Biochemist: The target is a DsrE family protein from Lactobacillaceae: METKILLHVDQLDRIGEMTSNLTNLLNYRANHPDDHLAVIVVLNGDAIMATLTPSFREQVATFLQAPDVAFHACHNSLNSHGINPNQLQSGVEVVEAGVVDLAIQQDRGFRYIKP

The starting nanobody, numbered sequentially, is: QVQLQESGGGLVAAGGSLRLSCAASGNISSLVFMGWYRQAPGKERELVASIRSSGRINYADSVKGRFTISRDNAKNTVYLAMASLKPEDTAVYYCAADTDPYKGPLFSRPEYQDYWGQGTQVTVSS

The predicted pose of the binder on its target:
């Protein structure tokens, strides 16, 4: 069984629930080794400001050790908040527009979940 | 279109070292992923090491600490330095590349890669 999850985080105060969801998904994978998992986290809106915090950077570096997890930062949201993409930690991917990313991933079978 | 050419394979004794090279040519300005996969007889093709334009590097657990991926942007070439080689590392090693910035974790899946090299054989004798 393959599970494709699209976590959309656009509010800064929902980062904790995002972290909890990712941890639960990775634990589920560890307990079900015959299942395949793919997770994309899309950050836009005010949640983009979390990308500059040390706590977020530490957690993301840990999650990105799993090849089945990716983080996508919306370039338009970075611009709106005055964040240069060069300020992002290694491994966070920049996509031109978060809403376009969400549409593309749903076409690829990623199931939309907003934590 | 992107063309990939591997080199550096061969026969090596256990404990030895090899360096694989993969040179990319063509429309290479849009490359966001380059990586190495391997396939042993009777086994599925598996990701060995990858590097993304974001700086993200991933290794298979079986090669961590022994293999190092690196990229020379001036030559548009990615390398796989393989040390402490074991007989179980014997496989055909394939270079892969991709230009889709939205692919996310699917970069780790061989069925989702857009461009492949022809492969180079690595044989580790016991």
């Amino acid at each position: 069984m393959e599970t494709k999850i699209l976590l959309h985080v656009d509010q800064l105060d929902r980062i904790g629930e995002m972290t909890s969801n990712l941890t639960n998904l990775l634990n589920y994978r560890a307990n079900h080794p015959d299942d395949h998992l793919a997770v994309i986290v899309v950050l836009n809106g005010d949640a983009i400001m979390a990308t500059l915090t040390p706590s977020f950077r530490e957690q993301v570096a840990t999650f990105l050790q799993a090849p089945d997890v990716a983080f996508h930062a919306c370039h338009n949201s970075l611009n709106s908040h005055g964040i240069n993409p060069n300020q992002l930690q290694s491994g966070v991917e920049v996509v031109e527009a978060g809403v376009v990313d969400l549409a593309i991933q749903q076409d690829r079978g990623f199931r939309y979940i907003k934590p | 279109q992107v063309q990939l050419q591997e080199s550096g394979g061969g026969l090596v004794a256990a404990g030895g070292s090899l360096r694989l090279s993969c040179a990319a040519s063509g429309n290479i300005s849009s490359l966001v992923f380059m990586g190495w996969y391997r396939q042993a007889p009777g086994k599925e093709r598996e990701l060995v090491a990858s590097i993304r334009s974001s700086g993200r590097i991933n290794y298979a657990d079986s090669v961590k600490g022994r293999f190092t991926i690196s990229r020379d942007n001036a030559k548009n070439t990615v390398y796989l330095a393989m040390a402490s080689l074991k007989p179980e590392d014997t496989a055909v090693y394939y270079c892969a590349a991709d230009t889709d910035p939205y692919k996310g974790p699917l970069f780790s899946r061989p069925e989702y890669q857009d461009y492949w090299g022809q492969g180079t054989q690595v044989t580790v004798s016991s």

Structural biologist: Every structure and every effect on binding here is a computed prediction, not a measurement.

Biochemist: What does tyrosine in place of the binder's Asp100 do?

Structural biologist: Asp100, in CDR3, forms a salt bridge with target Arg108. Predicted affinity decreases sharply, and the variant cannot be placed reliably on the target. Losing the charge pair is a plausible cause, though the added bulk may also matter.

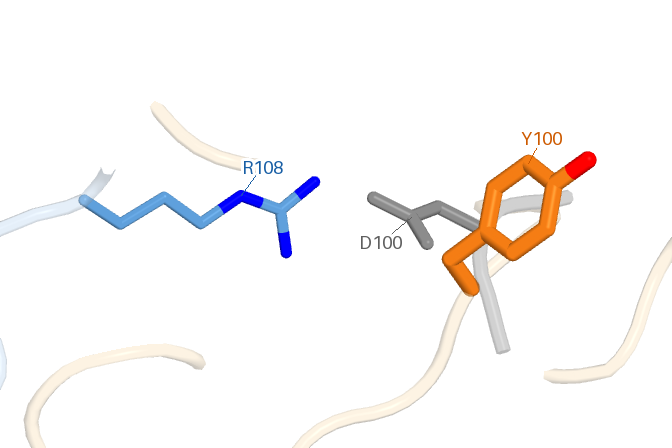
Tyrosine (orange) in place of Asp100 (gray), overlaid on the earlier design's pose, with target Arg108 (blue). Dashes in these pictures mark polar contacts in a single prediction; the discussion ignores those that don't recur across predictions.

Biochemist: And aspartate in place of Tyr112?

Structural biologist: This CDR3 tyrosine only grazes target Lys4. The modelled interface improves, making this variant the incumbent. Asp112 has no stable partner, and binder Arg56 stops resting against target Leu64 and Gly91, so the contacts don't explain the gain.

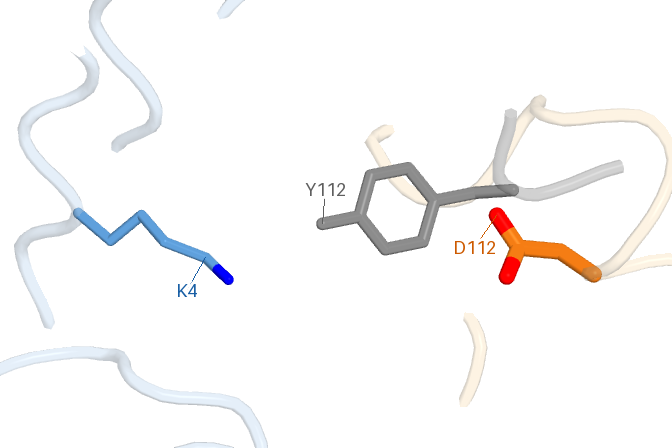
Aspartate in place of Tyr112, with target Lys4.

Biochemist: What about arginine in place of Ser54, in CDR2?

Structural biologist: The serine pairs backbones with target Gly91 and hydrogen-bonds to Glu93. Predicted affinity increases, and the mutation is kept. Arg54 retains the backbone pairing, hydrogen-bonds to the target backbone at Pro85, Leu88, Gln89 and Val92, and lies along Val92 to Val94. Its long reach and multiple donors probably suit that loop's carbonyls.

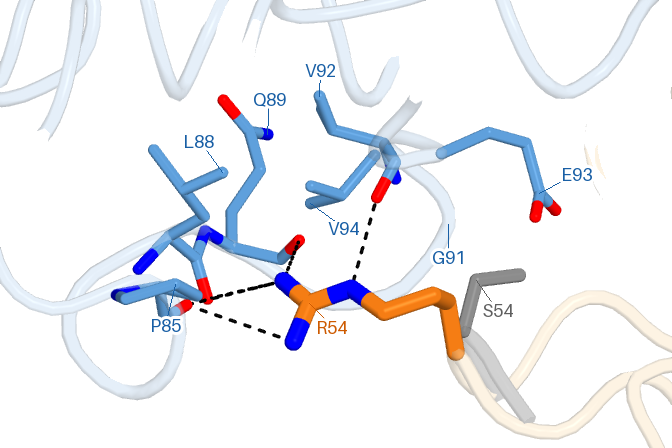
Arginine in place of Ser54, with target Pro85, Leu88, Gln89 and Gly91 to Val94.

Biochemist: How does histidine fare in place of Arg56?

Structural biologist: That CDR2 arginine hydrogen-bonds to the backbone of target Ala66 and Val69. Predicted affinity is far lower than the incumbent's. Histidine loses those bonds and merely brushes target Glu93, probably because it is shorter and mostly uncharged.

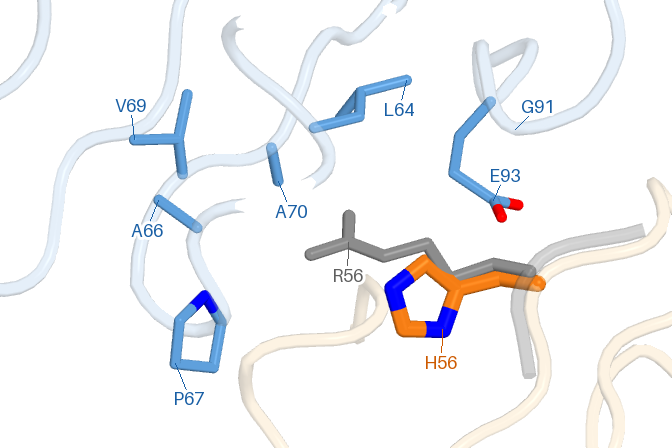
Histidine in place of Arg56, with target Ala66, Val69 and Glu93.

Biochemist: And lysine in place of Arg56, facing the same backbone groups?

Structural biologist: The modelled interface deteriorates greatly. Lysine bonds to the backbone of target Leu64 and Ala66 and leans on Leu64, but misses Val69. In this design, keeping the charge apparently isn't enough.

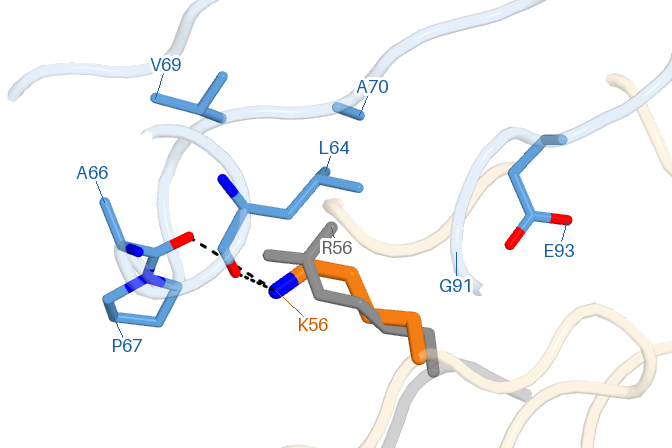
Lysine in place of Arg56, with target Leu64, Ala66 and Val69.

Biochemist: What happens with lysine in place of Arg54?

Structural biologist: Arg54 holds the backbone of the target loop from Pro85 to Val92. With lysine, predicted affinity is lower. The packing and the backbone pairing with target Gly91 survive, but the other hydrogen bonds vanish, suggesting that arginine's branched head contributes more than charge.

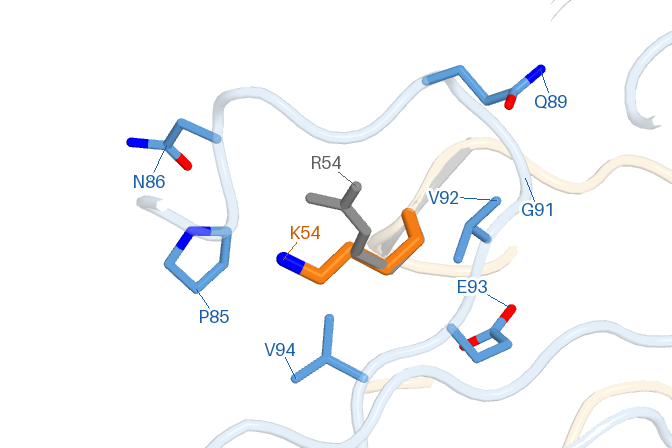
Lysine in place of Arg54, with target Pro85, Gln89 and Gly91 to Val94.

Biochemist: And asparagine in place of Gly55?

Structural biologist: Gly55, between those arginines, lightly touches target Ser90. Predicted affinity decreases steeply. Asparagine makes the same faint contact, so the contacts offer no explanation; perhaps the CDR2 turn needs glycine's backbone freedom.

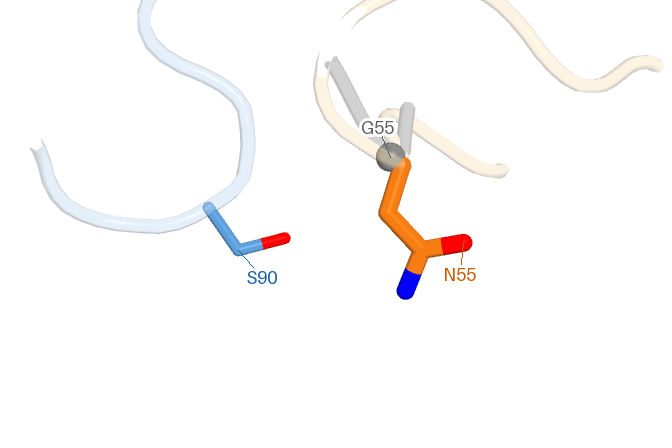
Asparagine in place of Gly55, with target Ser90.

Biochemist: Back in CDR3, what does phenylalanine do in place of Leu106?

Structural biologist: Leucine sits against target Ala38, Ile40, Asp68, Ala70 and Phe110. The modelled interface deteriorates. The ring picks up target Val39 and Val69 but leaves Phe110, while binder Pro105 loses target Glu93. The extra bulk may shift the loop.

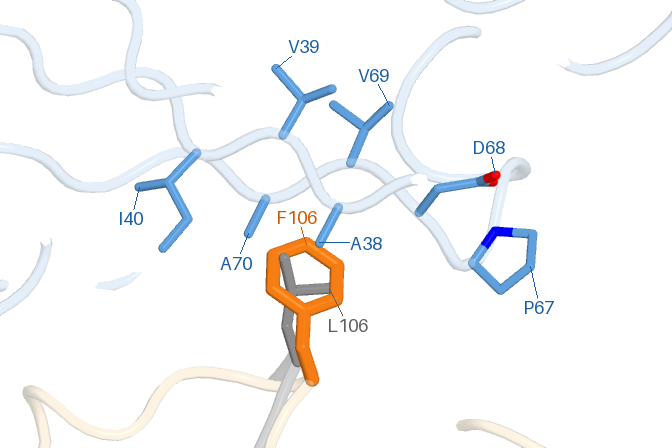
Phenylalanine in place of Leu106, with target Ala38 to Ile40 and Pro67 to Ala70.

Biochemist: And tyrosine in place of Gly104?

Structural biologist: This glycine just reaches target His72. Predicted affinity is much lower. Tyrosine settles against target Ile40 and Phe110, but binder Leu106 loses its hold on that isoleucine, and other contacts rearrange. The ring probably competes for space that CDR3 already uses.

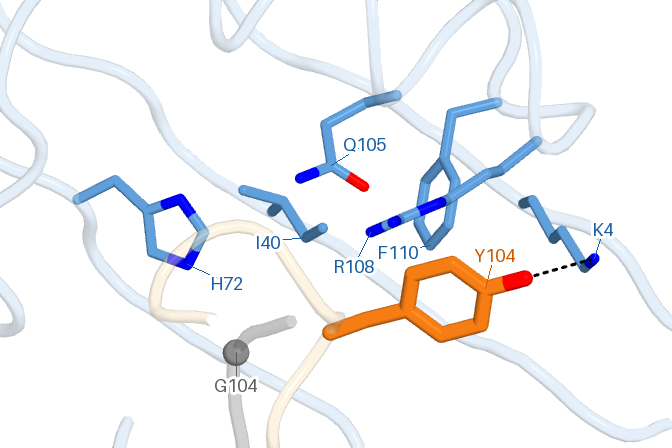
Tyrosine in place of Gly104, with target Ile40, His72 and Phe110.

Biochemist: What about a trial combining threonine in place of Arg52, lysine in place of Arg56 and asparagine in place of Ser108?

Structural biologist: In CDR2, Arg52 forms a salt bridge with target Glu93, and Arg56 bonds to target Ala66 and Val69; Ser108, in CDR3, has no lasting contact. Predicted affinity is higher, and all three mutations enter the incumbent. Thr52 hydrogen-bonds to target Glu93, Lys56 bonds to the backbone of target Leu64 and Ala66, and Asn108 stays unpartnered. Binder Asn58 now meets target Pro67. Lysine alone is costly, so its surroundings seem to matter, but no single mutation can take the credit.

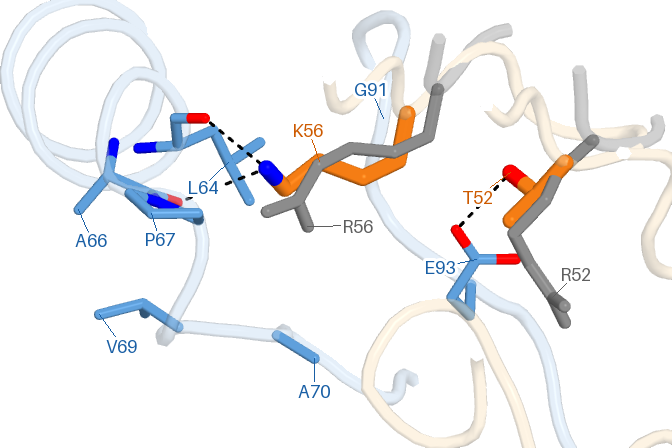
Lysine in place of Arg56 and threonine in place of Arg52, with target Leu64, Ala66, Pro67 and Glu93.

Biochemist: And threonine in place of Gly55, arginine in place of Lys56 and leucine in place of Pro101?

Structural biologist: Gly55 skims target Ser90 and Gly91, Lys56 holds target Leu64 and Ala66, and Pro101, in CDR3, grazes target Val95. Predicted affinity decreases. Arg56 adds a bond to target Val69, while Thr55 and Leu101 make only glancing contact. Replacing glycine or proline may disturb loop shape, though this trial cannot separate the effects.

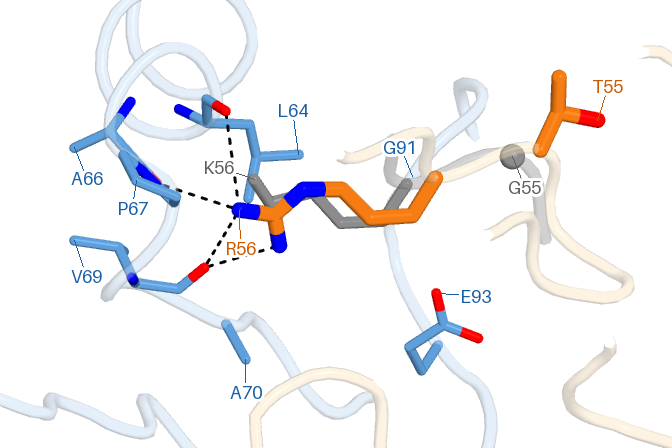
Arginine in place of Lys56 and threonine in place of Gly55, with target Leu64, Ala66, Val69 and Gly91.

Biochemist: What does arginine in place of Lys56 do alone?

Structural biologist: Besides its backbone partners, the lysine has packing contacts with target Leu64 and Gly91. Predicted affinity is essentially unchanged, so the incumbent keeps lysine. Arginine gains the bond to target Val69, while binder Asn58 loses target Pro67. Either residue seems to serve here, which points to position 55 or 101 for the previous loss.

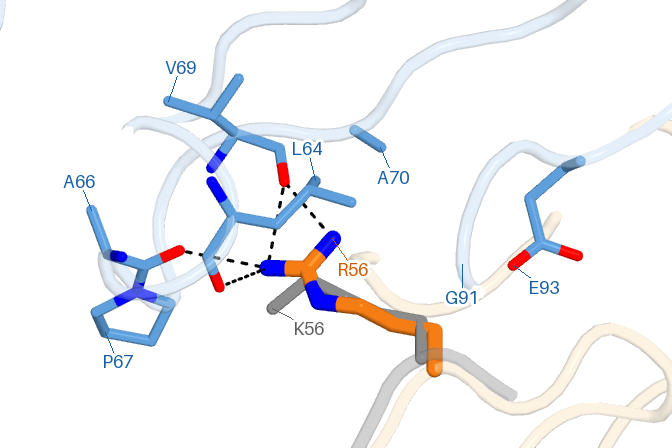
Arginine in place of Lys56, with target Leu64, Ala66, Pro67 and Val69.

Biochemist: How about alanine in place of Tyr102?

Structural biologist: This CDR3 tyrosine nestles among target Val95, Val100, Asp101 and Ile104 and hydrogen-bonds to the Ala97 backbone. The modelled interface deteriorates severely. Alanine's backbone still bonds to target Gln105 and Arg108, but its side chain reaches only Ile104, probably leaving a largely hydrophobic hollow unfilled.

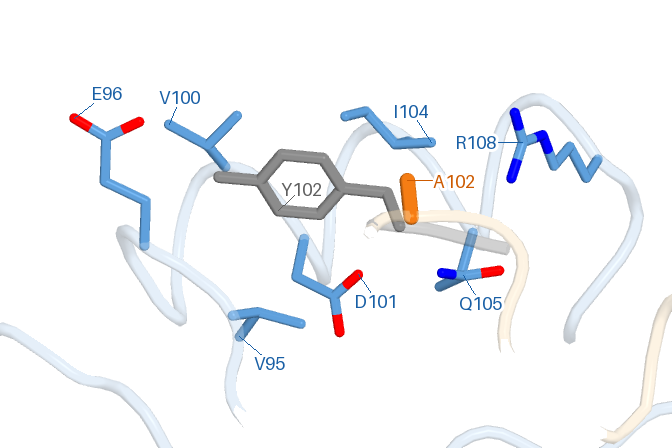
Alanine in place of Tyr102, with target Val95, Val100, Asp101 and Ile104.

Biochemist: And serine in place of Arg54, asparagine in place of Tyr102 and tryptophan in place of Lys103?

Structural biologist: Arg54 bonds to the backbone of target Pro85 and Val92, Tyr102 fills that hollow, and Lys103 brushes target His72 and Arg108. Predicted affinity is far lower. Ser54, Asn102 and the Trp103 backbone hydrogen-bond to target Glu93, Asp101 and His72, respectively. These bonds probably cannot replace the arginine's reach and the tyrosine's packing, though each mutation's share is unknown.

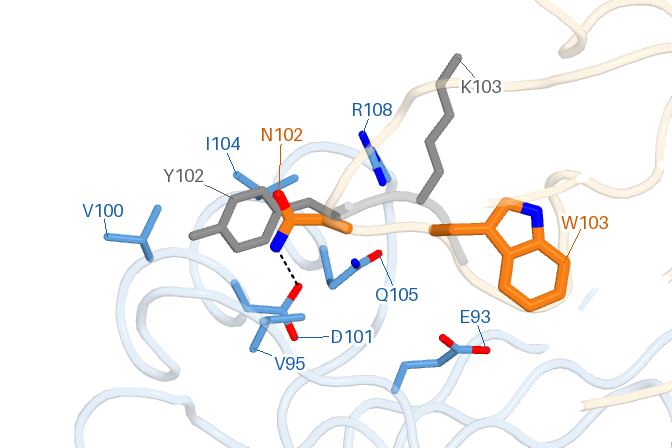
Asparagine in place of Tyr102 and tryptophan in place of Lys103, with target Val95, Asp101, Ile104 and Arg108.

Biochemist: What does histidine do in place of Phe107?

Structural biologist: This CDR3 ring lies against target Arg108 and Phe110. Predicted affinity decreases. Histidine finds no stable contact, and binder Tyr102 loses some of its own. The more hydrophobic ring may both cover this patch and brace the loop.

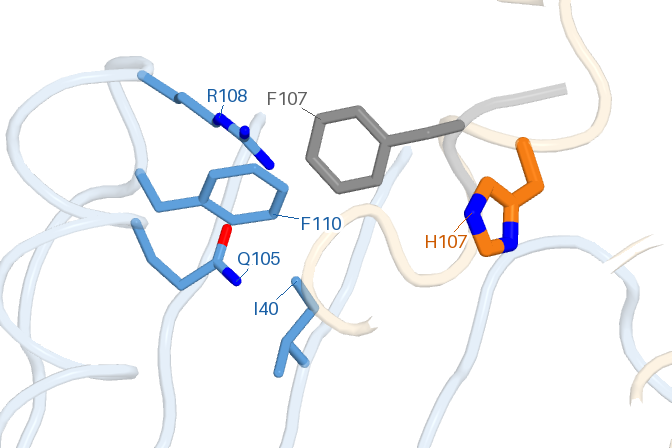
Histidine in place of Phe107, with target Arg108 and Phe110.

Biochemist: Which design is best overall?

Structural biologist: The incumbent, carrying Thr52, Arg54, Lys56, Asn108 and Asp112, has a confidently modelled interface and far higher predicted affinity than the start: QVQLQESGGGLVAAGGSLRLSCAASGNISSLVFMGWYRQAPGKERELVASITSRGKINYADSVKGRFTISRDNAKNTVYLAMASLKPEDTAVYYCAADTDPYKGPLFNRPEDQDYWGQGTQVTVSS

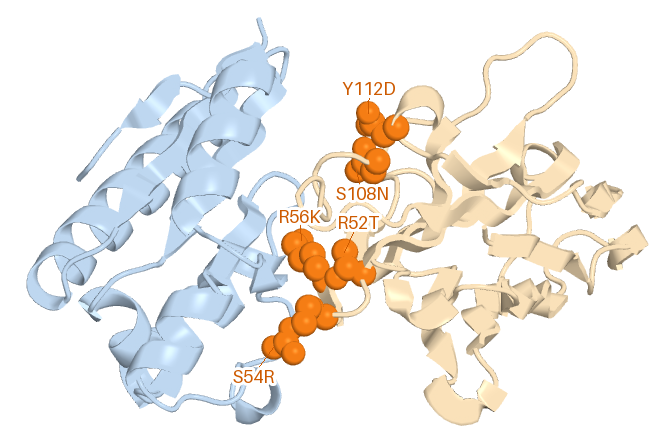
The final complex, with the target pale blue, the binder pale orange and side chains that differ from the start as orange spheres.

Biochemist: So what does this target want from a binder?

Structural biologist: In CDR2, the predictions favor long, positive side chains that hydrogen-bond to the target's backbone: arginine at 54, and arginine or, in some surroundings, lysine at 56. Position 52 supplies a polar partner for target Glu93.

In CDR3, they favor aspartate at 100 opposite target Arg108, tyrosine at 102 between target Val95 and Ile104, Pro105 and Leu106 around target Ala70, and phenylalanine at 107 against target Phe110. They disfavor enlarging the binder's Gly55, Gly104 or Leu106, shrinking Tyr102, swapping Asp100 for a neutral ring, and putting histidine at 56 or 107.